Design review of an antibody Fv against TrpR YerC/YecD

The target is TrpR YerC/YecD from Coriobacteriia, possibly a single domain of the protein: MTVAGEKNDELGRLLEALCSLETTEEARALLADLCTPREVEDLSQRLEVARMLAAGASYADVSRTTGASSTTVSRVSKCLNGEKGGYRMVLSRLGE

The starting Fv has these heavy and light variable domains: VH: QVQLQESGPGLVKPSQTLSLTCSFSGFSLTNPYAAIGWIRQPSGKGLEWLAYILSSDIGYYNPSLKSRLTISKDTSKNQVSLKITSVTAADTAVYFCARIAFASFDYWGQGTLVTVSS VL: DIQMTQSTSSLSASVGDRVTITCRASQRIDNLLAWYQQKPGKAVKLLIYYASYLQSGVPSRFSGSGSGTDYTLTISSLQQEDFATYFCQQNDDSTSTFGQGTKLEIK

A model of the two together, with the target as the first chain:
């Protein structure tokens, strides 16, 4: 149960659900139920943009390979080098 | 343990092609998150980036040297190669290979000296 | 083409000093900047990436700061092993350039 006064109970439950996943099959099933096909495509595209940028690809090559707009590439780049660190953490783990 | 090691000819005559090999361990270029580049340093001077290659075979080159450079990889041997054509004395340097992560070179080899002399 | 300038080629300091090394880009680089340490006979070592993030295994006395065109590497209390040459590097849009280097010497 979240602390009294916390307005993000719904977000907190989503985060706990994500952290409960153990296999790619489970992740695929949850994403299929939570997201439209387009939303899954957009999430997948952003992660691939981040992966290519971290490996050193040019913005032009990232955009051509992933189909992402220049706005999307720029936004992902700022998140990749930003304070939250979600992309850096995950990409480091997957590169193991 | 990520490790990289350069090998090269030591001595090359002017106008020949310089060939360098980077052998590495502790990661794989079949891993989509791996990239390797080359940097050189003439004696008593600064560092000059030459090229790098992604696991997808996309290569990026220093524009001032691009016409003379070819970078390639051999995934089965865990090797990345650099060729520099038409060498002159200006190409005499220590040559380093390094892994790329997050827009920086996070692990470097010890370097190999190449001298261009007649 | 982005030029990286380290205006000081050589700097003298004593153990225990606070040392600041500067690097200036010819245009804005959005914090896509790294700092490296080079000692004779040793592999070049990454210290700082994305301007301010400390590489794993690097002592906390090293820090990076800056934005836009002006960036600094700071060593808060200089140690004997910190005498080396320091390079900045930018990698905006797959093109990498290094500063000329700053050699940190014993005073």
């Amino acid at each position: 149960m979240t602390v009294a006064g916390e307005k993000n109970d719904e977000l907190g439950r989503l985060l706990e659900a994500l952290c409960s996943l153990e296999t790619t099959e489970e992740a695929r099933a949850l994403l299929a139920d939570l997201c439209t096909p387009r939303e899954v495509e957009d999430l997948s595209q952003r992660l691939e943009v981040a992966r290519m940028l971290a490996a050193g690809a040019s913005y032009a090559d990232v955009s051509r390979t992933t189909g992402a707009s220049s706005t999307t590439v720029s936004r992902v780049s700022k998140c990749l080098n930003g304070e939250k660190g979600g992309y850096r953490m995950v990409l480091s783990r997957l590169g193991e | 343990q990520v490790q990289l090691q350069e090998s090269g000819p030591g001595l090359v005559k002017p106008s020949q092609t310089l060939s360098l090999t980077c052998s590495f361990s502790g990661f794989s270029l079949t891993n989509p998150y791996a990239a390797i580049g080359w940097i050189r340093q003439p004696s008593g001077k600064g560092l000059e980036w030459l090229a790098y290659i992604l696991s997808s075979d996309i290569g990026y080159y220093n524009p001032s040297l691009k016409s003379r450079l070819t970078i390639s990889k051999d995934t089965s041997k865990n090797q990345v190669s650099l060729k520099i054509t038409s060498v002159t004395a200006a190409d005499t340097a220590v040559y380093f290979c390094a892994r790329i992560a997050f827009a920086s070179f996070d692990y470097w080899g010890q370097g190999t000296l190449v001298t261009v002399s007649s | 083409d982005i030029q990286m300038t380290q205006s000081t080629s050589s700097l003298s300091a004593s153990v225990g000093d606070r040392v600041t090394i500067t690097c200036r880009a010819s245009q804005r680089i959005d914090n896509l900047l790294a700092w490296y340490q080079q000692k004779p006979g040793k592999a070049v070592k990454l210290l700082i990436y994305y301007a301010s993030y400390l590489q794993s295994g690097v002592p906390s006395r090293f820090s990076g700061s800056g934005s836009g065109t002006d960036y600094t590497l700071t060593i808060s209390s200089l140690q004997q092993e910190d005498f080396a040459t320091y390079f900045c590097q930018q990698n905006d849009d797959s093109t990498s350039t290094f500063g000329q280097g700053t050699k940190l010497e014993i005073k």

The site takes in target residues Arg51 to Asp61, where a short Gly56–Ala57–Ser58 loop joins two helices, and a second stretch from Leu80 to Gly95. Numbering is sequential along each chain and follows no antibody scheme. All structures and outcomes here come from computation, not experiment. Each mutant is made from and compared with the parent sequence, meaning the best design up to that point.

1. Light Ser94→Gly removes a CDR-L3 side chain that rests on target Ser58. The predicted result is enhanced binding, and the mutant becomes the parent sequence. The glycine only grazes target Gly56, Ala57 and Ser58, but heavy Ile100 now meets target Ala55 and light Asp92 meets target Tyr59. A smaller, more flexible residue probably lets the surrounding loops settle closer.

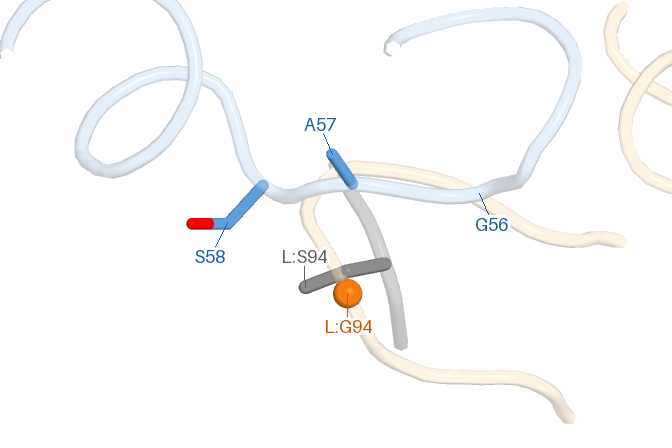
Light Ser94→Gly beside target Gly56, Ala57 and Ser58, with the old side chain in gray, the new residue in orange and target residues in blue. Here and below, any dashes link polar atoms that lie close in one sampled model; the text follows the consensus of the predictions, so the two can differ.

2. Light Asp93→Phe replaces a residue that lies against target Tyr59 and hydrogen-bonds to its backbone. Carrying it, the binder is impaired in predicted binding, and the aspartate stays. The phenylalanine reaches target Leu53, Gly56, Ser58 and Tyr59 and makes a backbone bond with Ser58, but the bond to Tyr59 goes. The pose also shifts, rearranging CDR-H1 contacts and costing heavy Tyr52 its packing against target Gly56, which may outweigh the local gains.

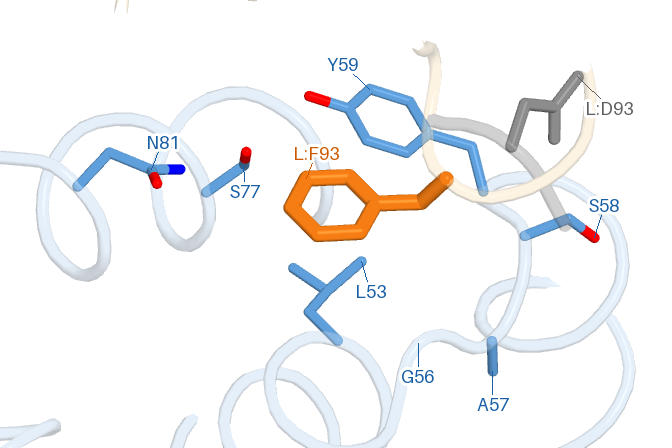
Light Asp93→Phe with target Leu53, Gly56, Ser58 and Tyr59 among the surrounding residues.

3. Light Asp92→Tyr changes a CDR-L3 residue that touches and hydrogen-bonds to target Tyr59. It gives a greatly improved computed affinity and is carried forward. The new tyrosine lies against target Tyr59 without the hydrogen bond. An aromatic neighbour plausibly suits that ring better than a carboxylate, which is costly to strip of water.

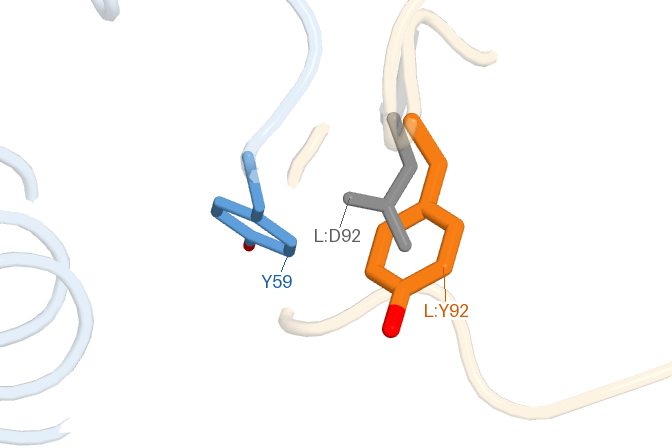
Light Asp92→Tyr next to target Tyr59.

4. Heavy Pro32→Ala and Tyr33→Ala trim two CDR-H1 residues that, in the parent sequence, touch target Gly95 and Arg51 respectively. Together they make the modelled interaction stronger, and both are kept. Heavy Ala32 scarcely reaches the target, heavy Ala33 sits against target Arg51 and Leu91, and the backbone of heavy Asn31 gains a hydrogen bond to that arginine. The slimmer loop may fit the helices better, though neither mutation can be credited alone.

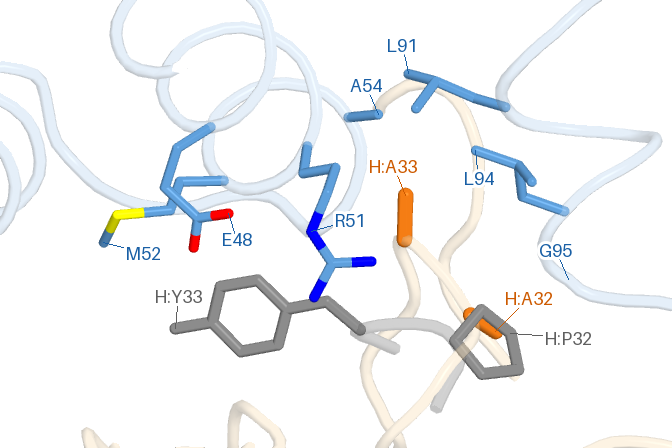
Heavy Pro32→Ala and Tyr33→Ala near target Arg51, Leu91, Leu94 and Gly95.

5. Light Tyr92→Arg exchanges the ring lying on target Tyr59 for a long, positive side chain. This mutant roughly ties with the parent sequence on predicted affinity, so tyrosine stays. Arginine also rests on target Tyr59, suggesting that its flat guanidinium group can serve much as a ring does.

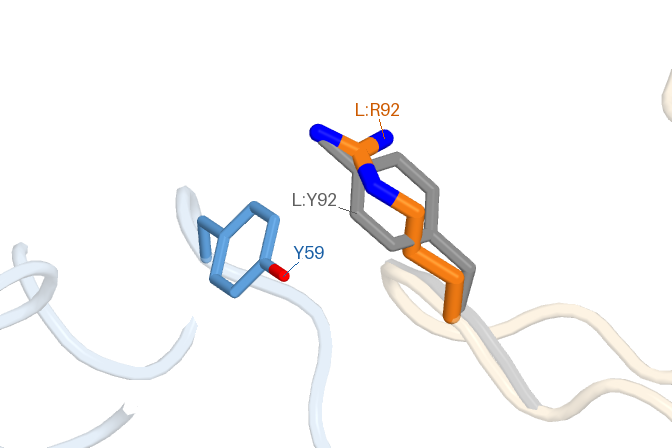
Light Tyr92→Arg next to target Tyr59.

6. Heavy Tyr52→Leu and light Gly94→Val alter two residues at the target's short loop. The tyrosine contacts target Gly56 and hydrogen-bonds to its backbone, while the glycine skims target Gly56 to Ser58. What follows is a large predicted impairment, and the pair is dropped. No reliable pose emerges, so new contacts cannot be described. Loss of the hydroxyl, crowding by the branched valine, or both could be responsible.

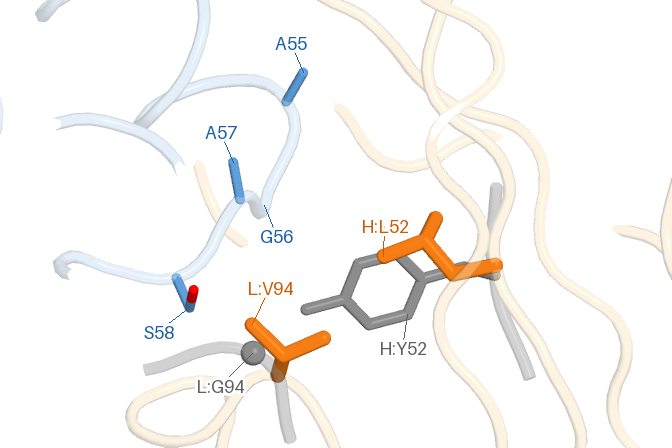
Heavy Tyr52→Leu and light Gly94→Val around target Ala55, Gly56, Ala57 and Ser58.

7. Light Tyr53→His shrinks a CDR-L2 ring that touches target Asn81 and Arg88 and hydrogen-bonds to the backbone of target Asn81 and Gly82. With it, the binder is essentially unchanged in modelled binding, and the parent sequence stands. Histidine keeps the bond to target Asn81 and the contact with Arg88, so the bond to Gly82 seems dispensable.

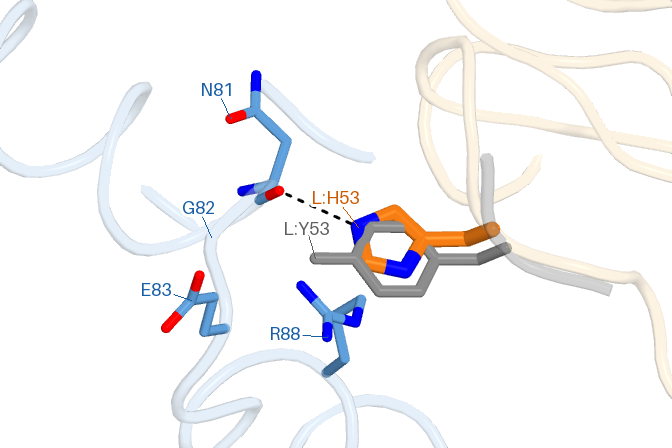
Light Tyr53→His with target Asn81, Gly82, Glu83 and Arg88.

8. Light Gly94→His puts a bulky side chain where glycine only brushes target Gly56 to Ser58. The expected affinity is compromised, and glycine is retained. Histidine contacts target Ser58, but heavy Asn31, Ile100 and Ala103 lose interactions with target Arg51, Ala55 and Ala54 respectively. As with the original serine, a side chain here appears to hold the heavy chain away from the target.

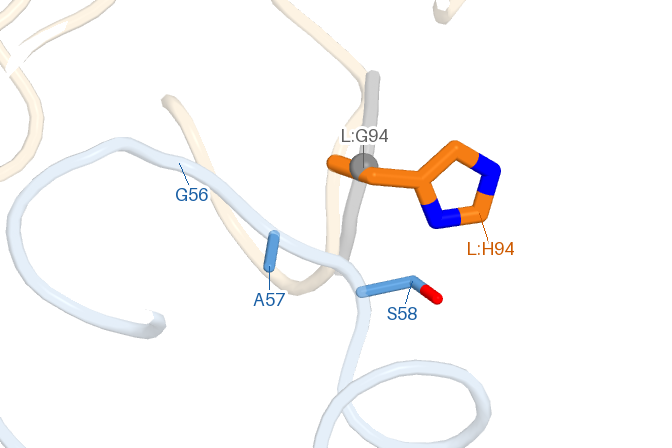
Light Gly94→His beside target Gly56, Ala57 and Ser58.

9. Heavy Ala32→Met lengthens a residue that hardly reaches target Arg51 and Gly95. It makes the computed interaction neither stronger nor weaker and is not adopted. Methionine does settle against target Gly95, but this contact at the rim of the site apparently adds little.

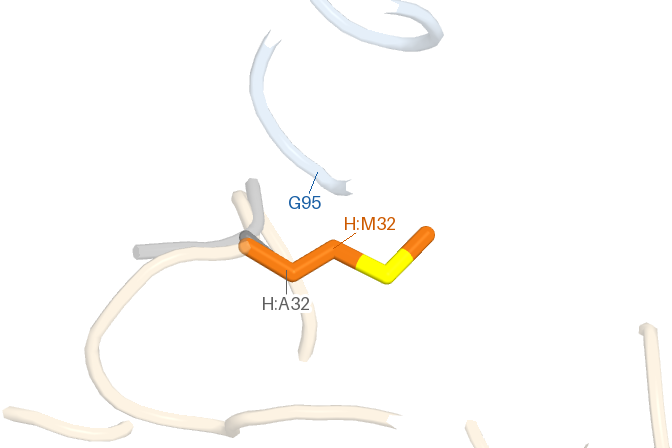
Heavy Ala32→Met near target Gly95.

10. Heavy Ala33→Ser adds a hydroxyl to a residue touching target Arg51 and Leu91, while light Tyr53→Phe takes one from the residue bonded to the backbone of target Asn81 and Gly82. The mutant about ties on predicted affinity, and neither change is kept. Serine retains only the contact with target Arg51, and heavy Asn31 loses its bond to that residue. Phenylalanine still lies on target Asn81 and Arg88 without hydrogen bonds, suggesting that those bonds are not essential.

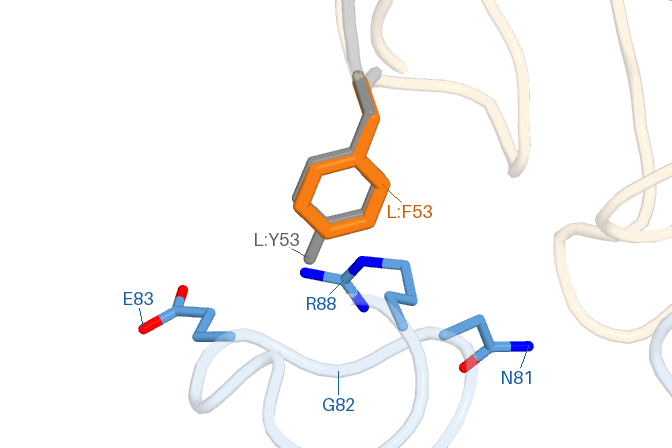
Light Tyr53→Phe with target Asn81, Gly82, Glu83 and Arg88.

11. Light Tyr53→Lys puts a flexible cation in place of the ring that engages target Asn81, Gly82 and Arg88. The computed consequence is impaired binding, so tyrosine remains. Lysine makes only glancing contact with target Asn81 and Gly82. Light Tyr49 and heavy Ala32 gain contacts, but light Asp30, light Tyr50 and heavy Ala103 lose theirs with target Asn81, Leu80 and Ala54 respectively. Repulsion from target Arg88 is a plausible cause.

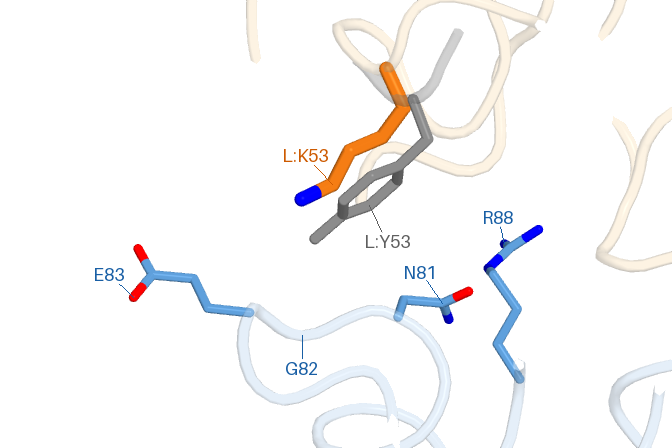
Light Tyr53→Lys with target Asn81, Gly82, Glu83 and Arg88.

12. Heavy Asn31→Asp adds a negative charge to a CDR-H1 residue whose backbone hydrogen-bonds to target Arg51. Carrying it, the binder is about unchanged in predicted binding, and asparagine stays. The same bond persists, as is reasonable for an interaction made through the main chain.

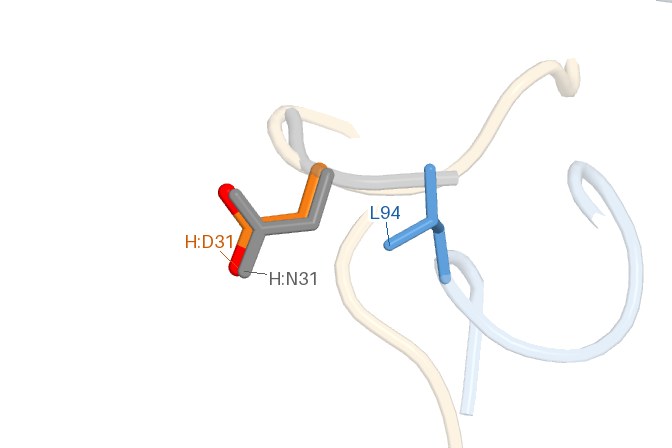
Heavy Asn31→Asp near target Leu94.

13. Light Tyr53→Gln substitutes a neutral amide for the ring contacting target Asn81, Gly82 and Arg88. The modelled affinity is conserved, and the parent sequence is left as it is. Glutamine keeps only the packing against target Arg88. Histidine and phenylalanine keep it too, whereas lysine does not, so this contact may matter more than the hydrogen bonds.

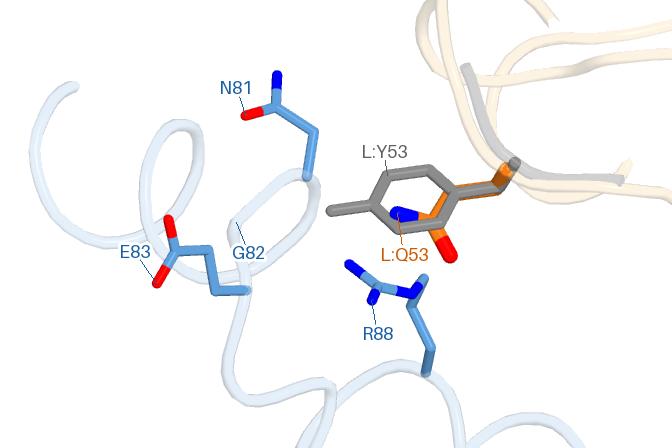
Light Tyr53→Gln with target Asn81, Gly82, Glu83 and Arg88.

14. Heavy Ala35→Ile enlarges a CDR-H1 residue that sits against target Ala55. It makes the predicted interaction far weaker and is discarded. Isoleucine still touches target Ala55, and heavy Asn31 and Ala32 find new contacts with target Gly95 and Arg51 respectively. However, heavy Ala33 leaves target Arg51 and Leu91, and heavy Asn31 loses its bond to the arginine. The extra bulk seems to displace the loop.

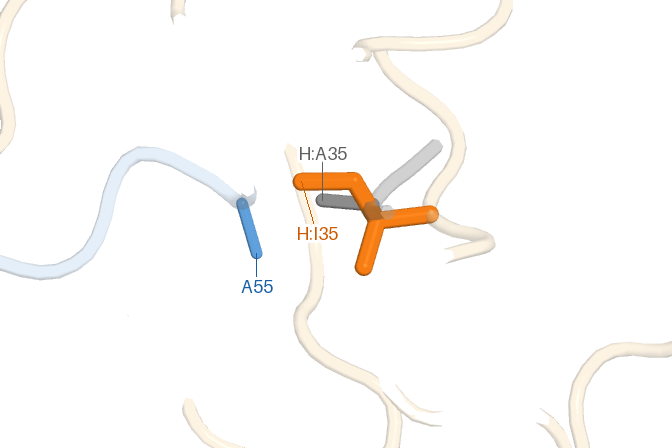
Heavy Ala35→Ile facing target Ala55.

15. Light Tyr50→Ala removes a CDR-L2 ring that spans target Leu80, Asn81 and Arg88. The mutant loses to the parent sequence on computed affinity and is set aside. Alanine just brushes target Asn81, light Asp30 and Tyr53 lose their hydrogen bonds to that residue, and heavy Ile100 parts from target Ala55. Light Tyr49 picks up a contact with target Arg88. The missing ring probably both fills space and positions its neighbours.

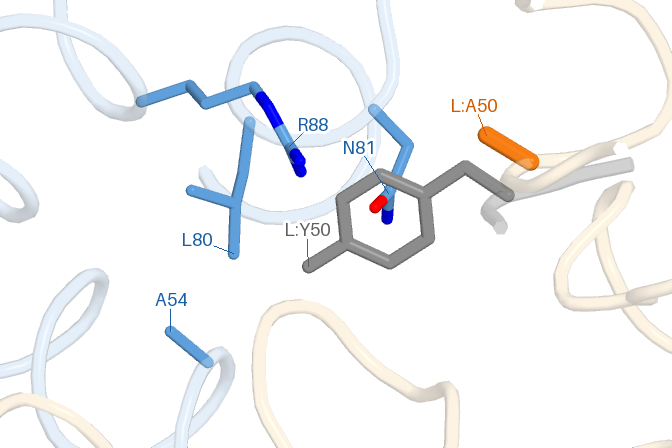
Light Tyr50→Ala with target Ala54, Leu80, Asn81 and Arg88.

16. Light Tyr53→Asp and light Asn91→Ser change the ring at target Asn81, Gly82 and Arg88 and a CDR-L3 residue that grazes target Gly56. What follows is a predicted impairment, and neither is kept. Aspartate forms a salt bridge with target Arg88, serine has no lasting target contact, and heavy Phe102 gains one with target Ser92. The salt bridge may not repay the lost packing, but the serine could equally be responsible.

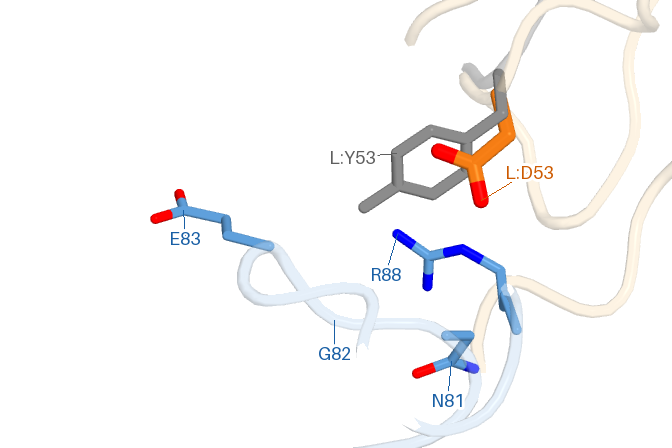
Light Tyr53→Asp with target Asn81, Gly82, Glu83 and Arg88.

17. Heavy Ala32→Ser and Ala33→Ser add hydroxyls to CDR-H1, where the first alanine skims target Arg51 and Gly95 and the second rests on target Arg51 and Leu91. With both, the binder is effectively unchanged in expected binding, and the alanines stay. Heavy Ser32 remains marginal, while heavy Ser33 keeps target Arg51, loses Leu91 and forms a backbone bond with Ala55. Small polar residues appear acceptable here.

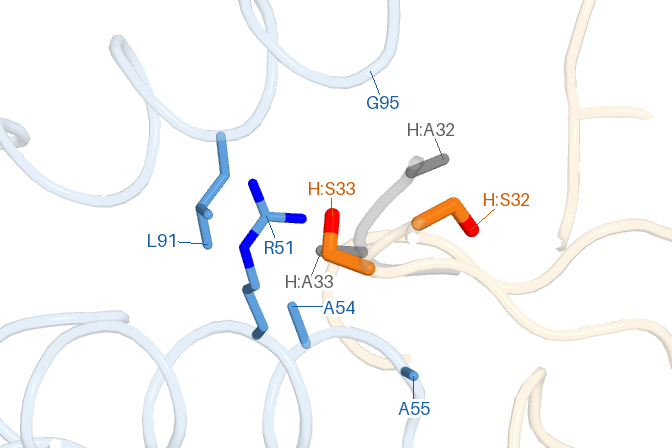
Heavy Ala32→Ser and Ala33→Ser with target Arg51, Ala54, Ala55, Leu91 and Gly95.

18. Heavy Ala35→Asp introduces a charge where the alanine meets target Ala55. The predicted affinity is severely compromised, and the mutation is dropped. Aspartate keeps that contact, but CDR-H1 rearranges, making new contacts with target Gly95 and Arg51 while heavy Asn31 and Ala33 lose the same ones as with isoleucine. Since both a hydrophobic and a charged replacement fare badly, limited room is the likely shared cause, perhaps compounded here by burying a charge.

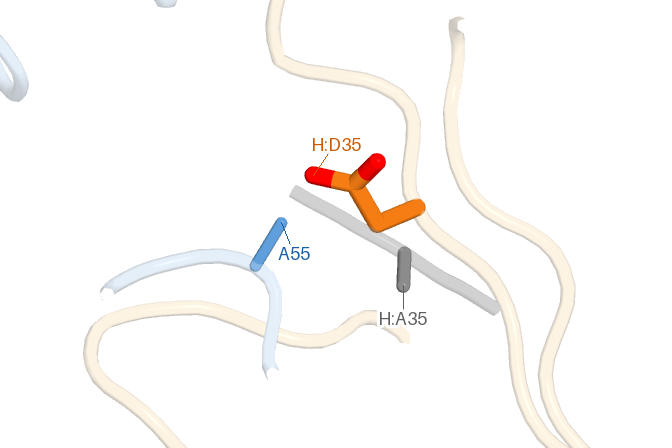
Heavy Ala35→Asp facing target Ala55.

The best design overall is mutant 4, which carries light Ser94→Gly, light Asp92→Tyr, heavy Pro32→Ala and heavy Tyr33→Ala. It is predicted to bind far better than the starting Fv, and its interface is modelled with confidence.

Its sequence is: VH: QVQLQESGPGLVKPSQTLSLTCSFSGFSLTNAAAAIGWIRQPSGKGLEWLAYILSSDIGYYNPSLKSRLTISKDTSKNQVSLKITSVTAADTAVYFCARIAFASFDYWGQGTLVTVSS VL: DIQMTQSTSSLSASVGDRVTITCRASQRIDNLLAWYQQKPGKAVKLLIYYASYLQSGVPSRFSGSGSGTDYTLTISSLQQEDFATYFCQQNYDGTSTFGQGTKLEIK

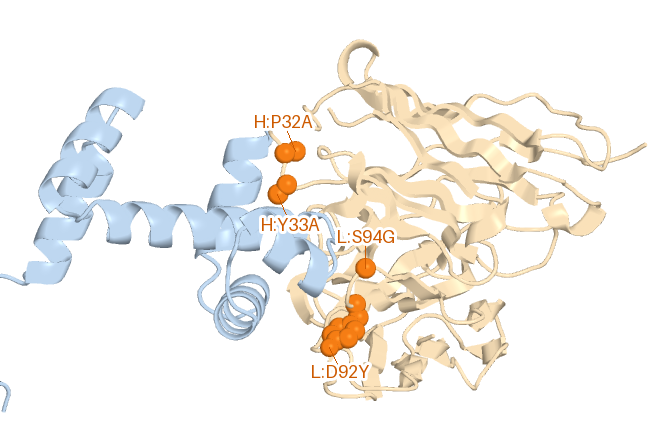
The whole final complex, with the target in pale blue, the binder in pale orange and the side chains that differ from the start as orange spheres.

The predictions favor a binder that fits closely around target Ala54 to Tyr59, with small residues at the tight spots: alanine at heavy 35 and glycine at light 94. Against target Tyr59 they favor a broad side chain at light 92, either tyrosine or arginine, and aspartate over phenylalanine at light 93. Heavy Tyr52 and Tyr60 hydrogen-bond to the backbone of the target's short loop, and heavy Phe102 and Ala103 to that of target Ala54. These look worth preserving, although none is tested alone.

At target Leu80, Asn81 and Arg88, the predictions favor keeping the ring of light Tyr50, with a neutral residue at light 53 that can lie against the arginine. Near target Arg51, alanines or serines at heavy 32 and 33 are preferred to the original proline and tyrosine pair, and heavy 32 also accepts methionine. The changes to avoid are bulk or charge at heavy 35, a side chain at light 94, and lysine or possibly aspartate at light 53. At this site, a new local contact is not expected to help if it unseats the neighbouring loops.